# Tuning a minibinder against a PqqD family protein

The starting design is an 83-residue minibinder that lays its second helix across the sheet of a bacterial PqqD family protein and pairs a short strand with the sheet's edge.

Starting design: QVTYEQLEKPLKEGNLKKAKELFLKAMAENVEIMVEIMKENMKKKGIKLEDKGVYSMEFPKEDNPAVKLIIKFNKLLKKKQNQ

Target: MFAWEGTPSRKQGVWLRQVGDENAVYDPTHEAVHLLNDTALAIWDLCDGGTRPDEMVGAICQLTGLPIDVVSEDVERILTEFDSAHLVVWPVASG

Predicted structure:
């Protein structure tokens, strides 16, 4: 069960770059760099403002063939990391 | 690696477009340096990105090679603009 409702968006002004085999997000505003594994990169791409976390799980399961419980745990953990690092913006709860 | 001296040449020649291109290349190369620092830190701490998913480090302006390069580049731009 996911702790968040809605469809997160990548915040503006960050710079995604592949560096060797690493996926790096440079956030100059927070003076931080974030390394993402392949699962985190997929979740990052899905943070497009139109994809719910449960939909992210489905897409990643289809892409990878991994069990849903493994993918669900990864999505929740990684979205928690993105939120803690101020890398995503959640929609306002008002309708 | 793009160096300070390599940036200086197009600025002296008034070729701002070339200077900006080299600056952007230098920025990318400095992000590469920051990534290498992060990889060494993960190794020292026994952190595996595959397990964690996301690994983050802050690079304060005083210790950030990209920021240091930005500062030097801006000083060169201002010096040429004042001449």
């Amino acid at each position: 069960m996911f702790a968040w409702e809605g469809t997160p968006s990548r915040k503006q002004g960050v710079w995604l770059r592949q560096v060797g085999d690493e996926n790096a997000v440079y956030d100059p505003t927070h003076e931080a760099v974030h390394l993402l594994n392949d699962t985190a990169l997929a979740i990052w791409d899905l943070c497009d403002g139109g994809t719910r976390p449960d939909e992210m799980v489905g897409a990643i399961c289809q892409l990878t063939g991994l069990p849903i419980d493994v993918v669900s745990e990864d999505v929740e953990r990684i979205l928690t990391e993105f939120d803690s690092a101020h890398l995503v913006v959640w929609p306002v709860a008002s309708g | 690696q793009v160096t300070y001296e390599q940036l200086e040449k197009p600025l002296k020649e008034g070729n701002l477009k070339k200077a900006k291109e080299l600056f952007l290349k230098a920025m990318a190369e400095n992000v590469e340096i920051m990534v290498e620092i992060m990889k060494e830190n993960m190794k020292k701490k026994g952190i595996k990105l595959e397990d964690k998913g996301v690994y983050s480090m802050e690079f304060p302006k005083e210790d950030n090679p990209a920021v240091k390069l930005i500062i030097k580049f801006n000083k060169l731009l201002k010096k040429k603009q004042n001449q």

The binder's helix covers target Trp15, Val19, Tyr26, Val33 and Leu35. Its strand and flanking loops form backbone hydrogen bonds with target Glu31, Val33, Leu35 and Asn37. All structures and binding outcomes here are computer predictions, not laboratory measurements.

Each trial changes one binder residue in the working design, the best version so far.

## Trial 1

What happens on changing Met27 to Phe, where the helix rests on target Tyr26? The modelled interface is about as good as before. The ring reaches target Trp15 too, but binder Val31 loses that contact, so the effects may cancel.

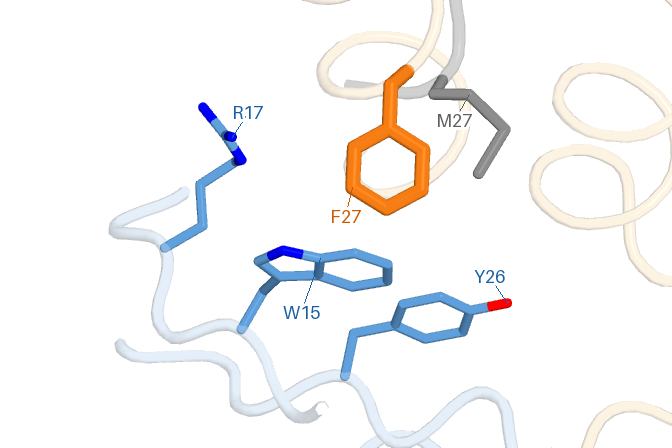
Met27 to Phe near target Trp15, Arg17 and Tyr26, with the old side chain gray, the new one orange and target residues blue. The close-ups each come from a single predicted structure, whose polar contacts are dashed; some don't hold up in repeat predictions, and the text doesn't count them.

## Trial 2

Loop residue Lys52 has a backbone hydrogen bond to target Arg77, so does changing Lys52 to Glu matter? The prediction hardly moves. The bond survives, presumably because it does not depend on the side chain.

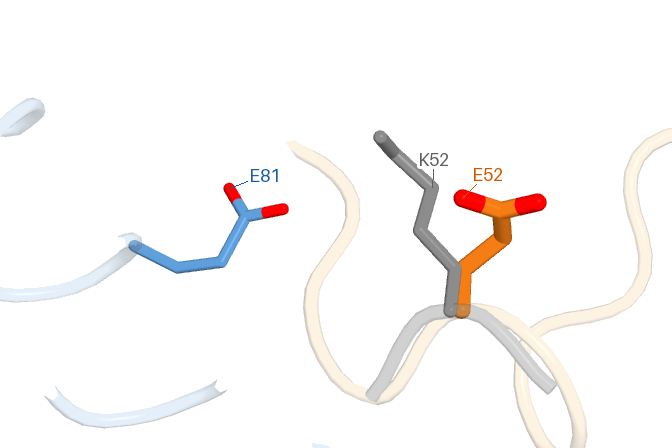
Lys52 to Glu, shown with target Glu81.

## Trial 3

Helix residue Ala28 touches target Trp15 and Arg17. What does Ala28 to Ile do? It is computed to be neutral. Isoleucine keeps only the Arg17 contact, and extra hydrocarbon probably offers that charged neighbor little.

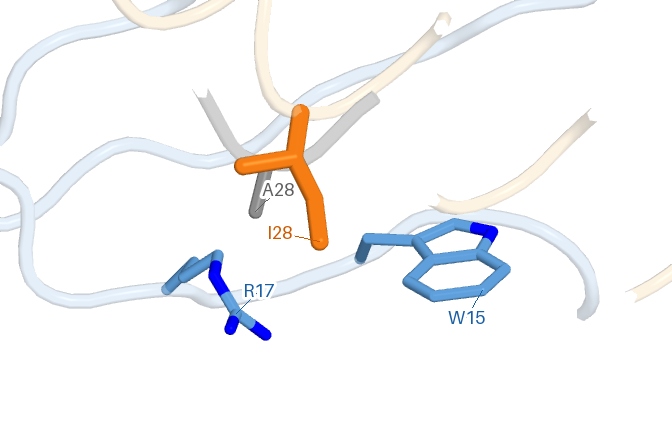
Ala28 to Ile beside target Trp15 and Arg17.

## Trial 4

How does Met27 to Leu fare at the contact with target Tyr26? Predicted binding stays level. Like phenylalanine, leucine touches both target Trp15 and Tyr26, suggesting that several hydrophobic shapes serve equally here.

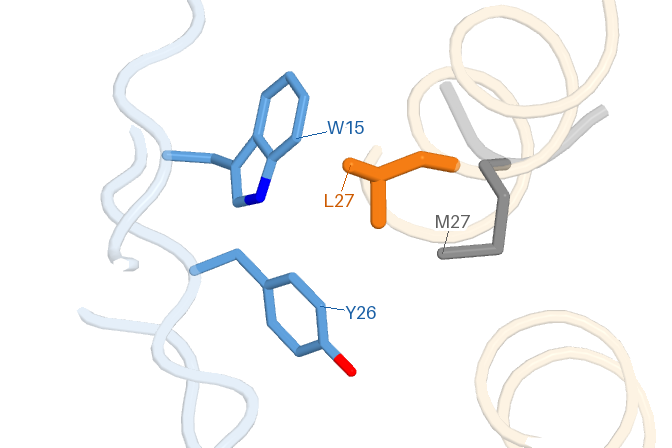
Met27 to Leu beside target Trp15 and Tyr26.

## Trial 5

Loop residue Pro60 only grazes target Glu31. What comes of Pro60 to Tyr? There is no clear predicted gain or loss. A few contacts appear elsewhere, but tyrosine remains as peripheral as proline, which may be why.

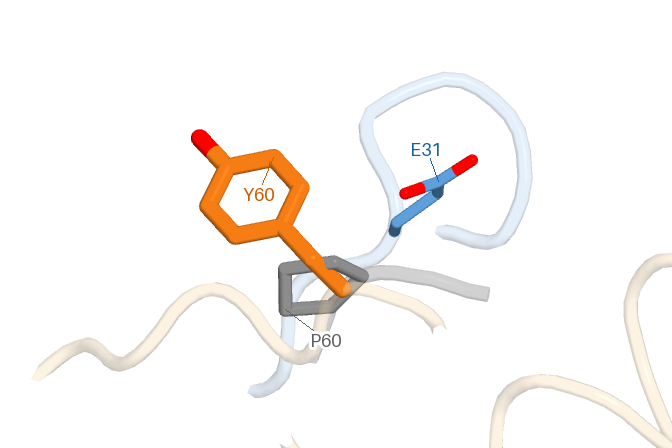
Pro60 to Tyr near target Glu31.

## Trial 6

Strand residue Val54 leans on Glu81 and Phe82 in a target helix. What about Val54 to Phe? The modelled interface holds steady. The ring adds target His34, Leu36, Ala85 and Leu87, while binder Leu49 loses its backbone hydrogen bond to target Asn37, a possible offsetting cost.

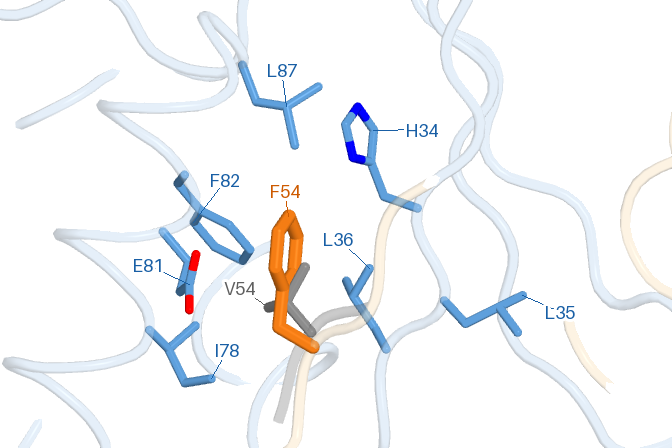
Val54 to Phe among target His34, Leu36, Glu81, Phe82 and Leu87.

## Trial 7

Loop residue Phe59 touches target Val33 and pairs its backbone with target Glu31. Does Phe59 to Met make a difference? Little is expected. Methionine keeps the backbone bond and trades Val33 for target Tyr26 and Glu31, apparently an even exchange.

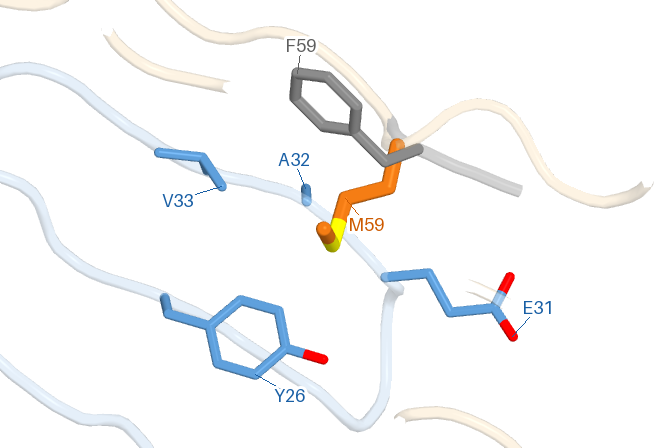
Phe59 to Met with target Tyr26, Glu31, Ala32 and Val33.

## Trial 8

What follows from Leu49 to Met, in the loop lying against target Leu35, Leu36 and Asn37? The computed result is much the same. Methionine retains those neighbors and the backbone bond to Asn37, so it seems an adequate substitute, although binder Glu50 loses its own bond there.

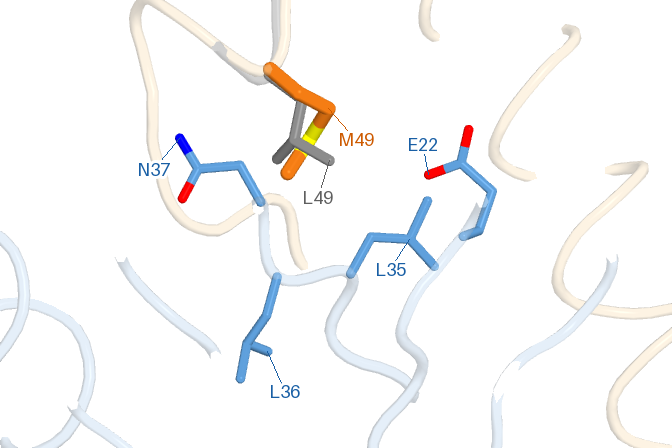
Leu49 to Met with target Glu22, Leu35, Leu36 and Asn37.

## Trial 9

How does Val54 to Ile affect the spot facing target Glu81 and Phe82? Expected binding is essentially unchanged. Isoleucine adds target His34 and Leu36. Together with the phenylalanine result, this suggests that valine already supplies enough bulk.

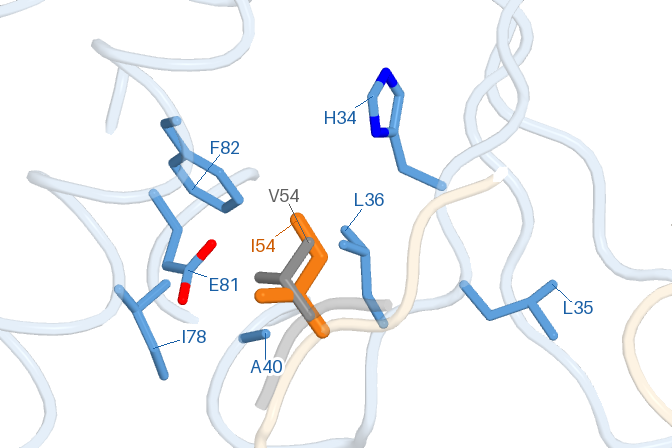
Val54 to Ile among target His34, Leu36, Glu81 and Phe82.

## Trial 10

Loop residue Lys61 lies against target Glu31. What is the effect of Lys61 to Tyr? The prediction is about the same. Tyrosine scarcely reaches the glutamate, implying that the lysine contact contributes little.

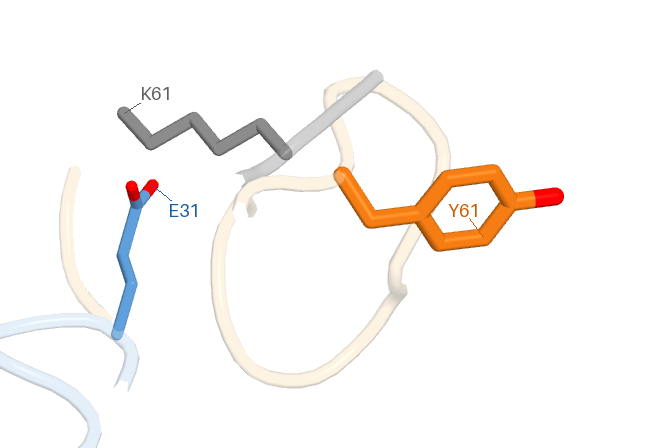
Lys61 to Tyr near target Glu31.

## Trial 11

Strand residue Glu58 only brushes target His30, Glu31 and Ala32. What does shortening it, Glu58 to Asp, do? The modelled interface neither improves nor deteriorates. Aspartate keeps the charge and stays marginal, so the target probably sees little difference.

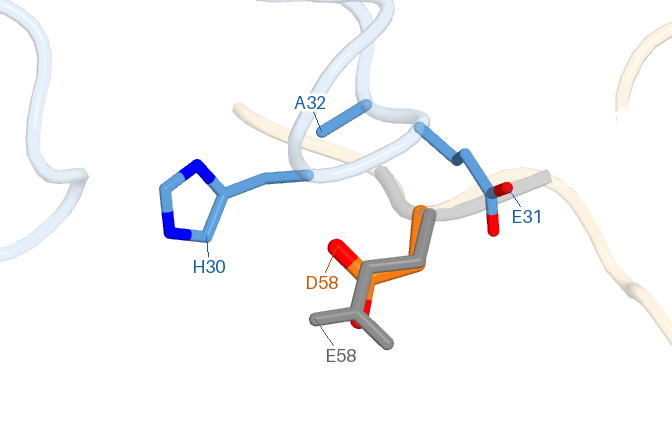
Glu58 to Asp near target His30, Glu31 and Ala32.

## Trial 12

The working design is still the starting sequence, with Ala28 against target Trp15 and Arg17. What does Ala28 to Asp bring? It gives a predicted gain and is carried forward.

Aspartate forms a salt bridge with target Arg17. Binder Phe23, Leu24 and Met27 also gain contact with target Trp15, while binder Val31 loses it. Since isoleucine made no difference here, the likely cause is complementary charge rather than added size, perhaps helped by the helix settling around the tryptophan.

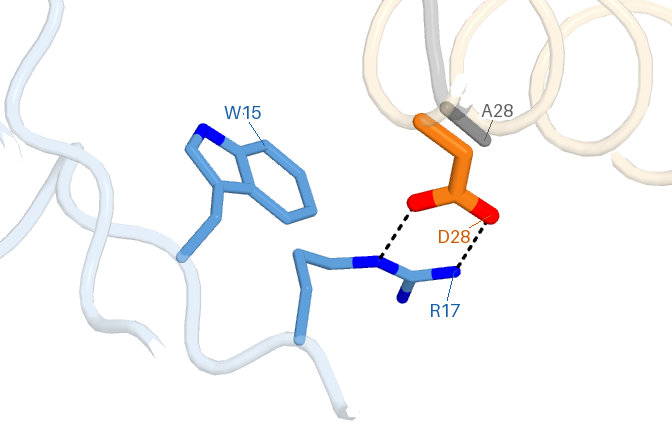
Ala28 to Asp beside target Trp15 and Arg17.

## Trial 13

In the working design, Asn74 of the binder's third helix hydrogen-bonds to target Trp15 and the backbone of target Gly13. How does Asn74 to Asp fare? It is computed to be roughly neutral. Both bonds give way to simple contact with Trp15, so they appear dispensable.

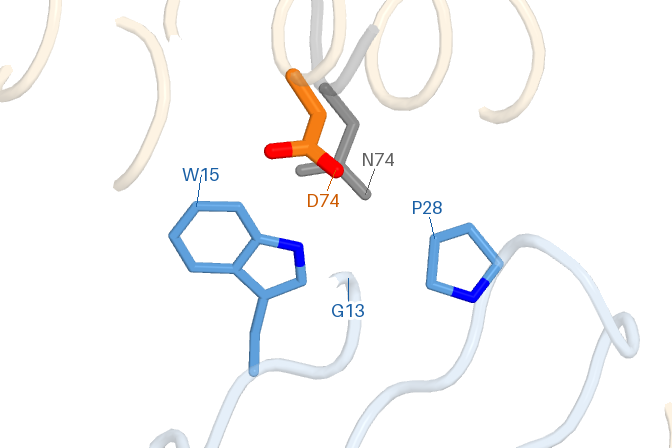
Asn74 to Asp with target Gly13, Trp15 and Pro28.

## Trial 14

Does Lys61 to Gln matter where the lysine meets target Glu31? No appreciable shift is predicted. Residue 61 now makes a backbone hydrogen bond to that glutamate, and again the positive charge seems unnecessary.

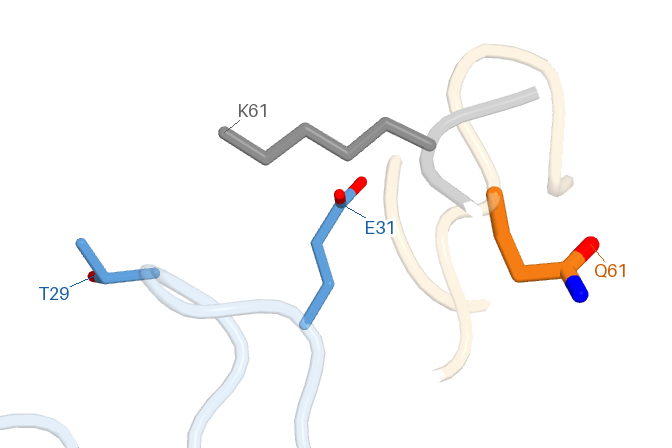
Lys61 to Gln near target Thr29 and Glu31.

## Trial 15

Helix residue Glu32 rests on target Val19. What happens with the charge reversal Glu32 to Lys? Expected binding stays where it was. Lysine touches the same valine, which probably responds to the side chain's hydrocarbon stem rather than its charged tip.

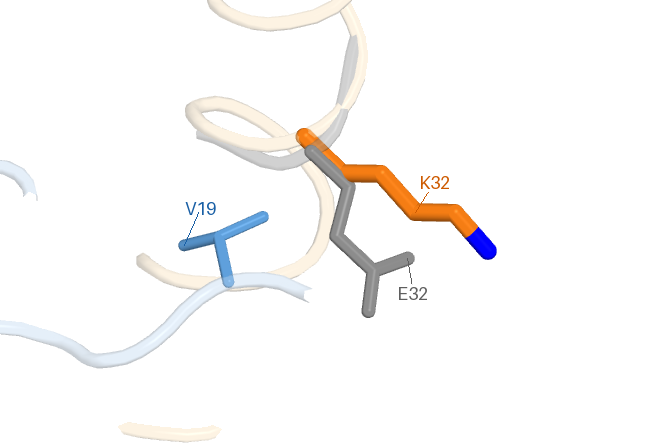
Glu32 to Lys beside target Val19.

## Trial 16

Binder Val35 sits on the helix against target Val19, Glu22 and Leu35. What does Val35 to Ile do? The result is expected to be a stronger binder and becomes the working design, with Asp28 retained.

Isoleucine keeps target Glu22 and Leu35 but leaves Val19, which binder Asp28 now touches. Binder Lys39 gains a salt bridge with target Glu22, and binder Asp51 a backbone hydrogen bond to target Arg77. The extra carbon may work by adjusting how the helix sits, since the new contacts all belong to other residues.

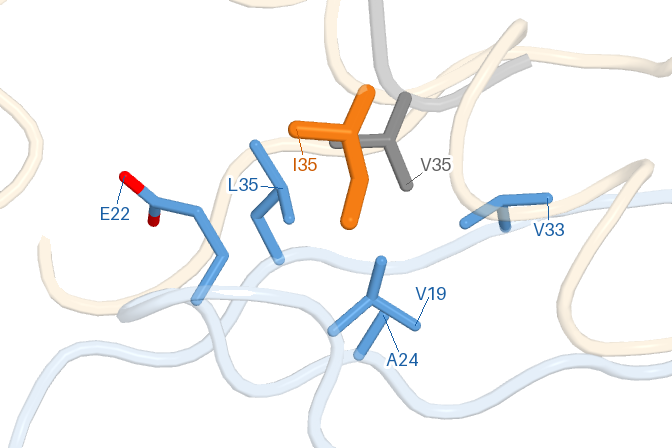
Val35 to Ile among target Val19, Glu22, Ala24, Val33 and Leu35.

## Trial 17

Helix residue Asn30 now lies against target Tyr26 and hydrogen-bonds to it. What comes of Asn30 to Leu? The modelled interface is about level. Leucine finds no lasting partner, but binder Asp28 picks up a hydrogen bond to Tyr26, which may compensate.

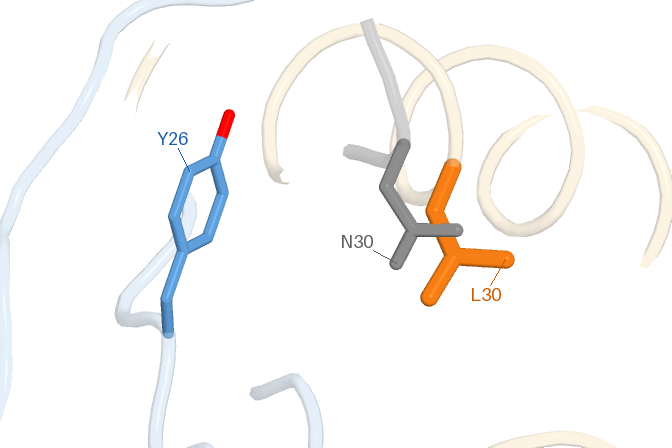
Asn30 to Leu near target Tyr26.

## Trial 18

Gly53, just before the binder's strand, pairs its backbone with target Asn37. How does Gly53 to Gln turn out? It is computed to be unfavorable, so glycine stays.

Glutamine keeps the backbone bond, touches target Asn37 and Ile78, and hydrogen-bonds to target Asp74 and Arg77. Meanwhile the binder's helix loses some contacts with target Trp15, Arg17 and Val19, though it gains others. The local contacts do not explain the loss. Glycine may permit a backbone shape that glutamine strains.

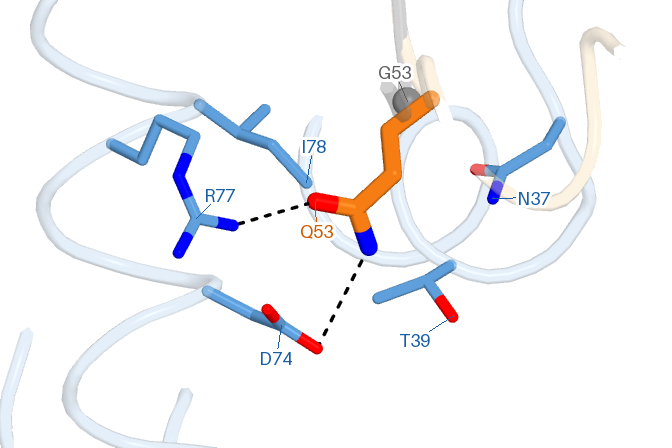
Gly53 to Gln with target Asn37, Thr39, Asp74, Arg77 and Ile78.

## Trial 19

What about Glu58 to Tyr, where the glutamate only skims target Glu31 and Ala32? The modelled interface deteriorates, and the change is dropped.

Tyrosine contacts target Glu31 and hydrogen-bonds to it. Among the shifts elsewhere, binder Asn30 lets go of target Tyr26 and binder Lys20 of target Trp15. As the smaller aspartate was tolerated earlier, the bulky ring may disturb the binder's overall seating.

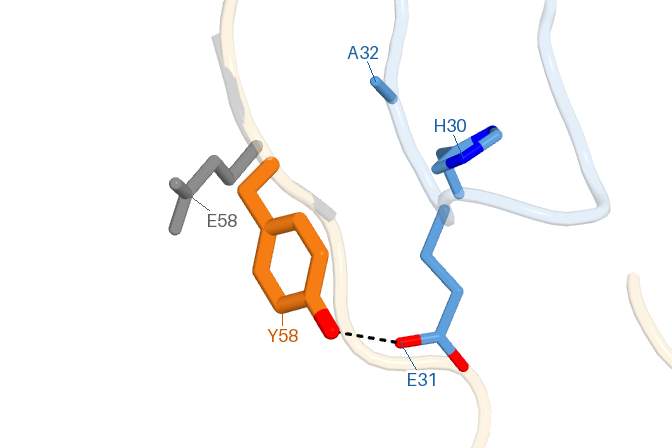
Glu58 to Tyr near target His30, Glu31 and Ala32.

## The resulting design

The best design carries Ala28 to Asp and Val35 to Ile. Together they give a large predicted gain over the start, and the interface is modelled with confidence.

Final sequence: QVTYEQLEKPLKEGNLKKAKELFLKAMDENVEIMIEIMKENMKKKGIKLEDKGVYSMEFPKEDNPAVKLIIKFNKLLKKKQNQ

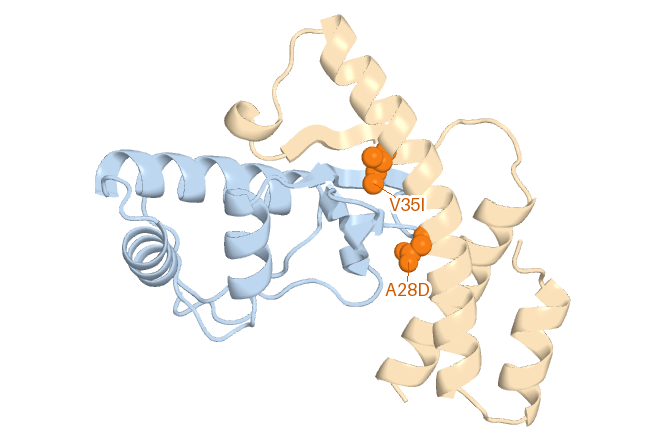
The final complex, with the target pale blue, the binder pale orange and the changed side chains, Asp28 and Ile35, as orange spheres.

## What this target wants

The predictions favor a binder that pairs with the sheet's edge while covering its face. Binder Gly53, Tyr55, Met57 and Phe59 supply the backbone pairing. Hydrophobic side chains at binder positions 23, 24, 27, 31, 34, 35 and 38 cover target Trp15, Val19, Tyr26, Val33 and Leu35, with isoleucine preferred over valine at binder position 35. Complementary charges border this patch: an acid at binder position 28 meets target Arg17, and binder Lys39 meets target Glu22.

Binder positions 27, 49, 54 and 59 accept the other hydrophobic residues tried, without predicted benefit, and charge seems to matter little at 32, 52 and 61. The predictions argue against glutamine in place of Gly53 and tyrosine at 58. Both add hydrogen bonds yet weaken predicted binding, so a new contact is best judged by its effect on the whole interface.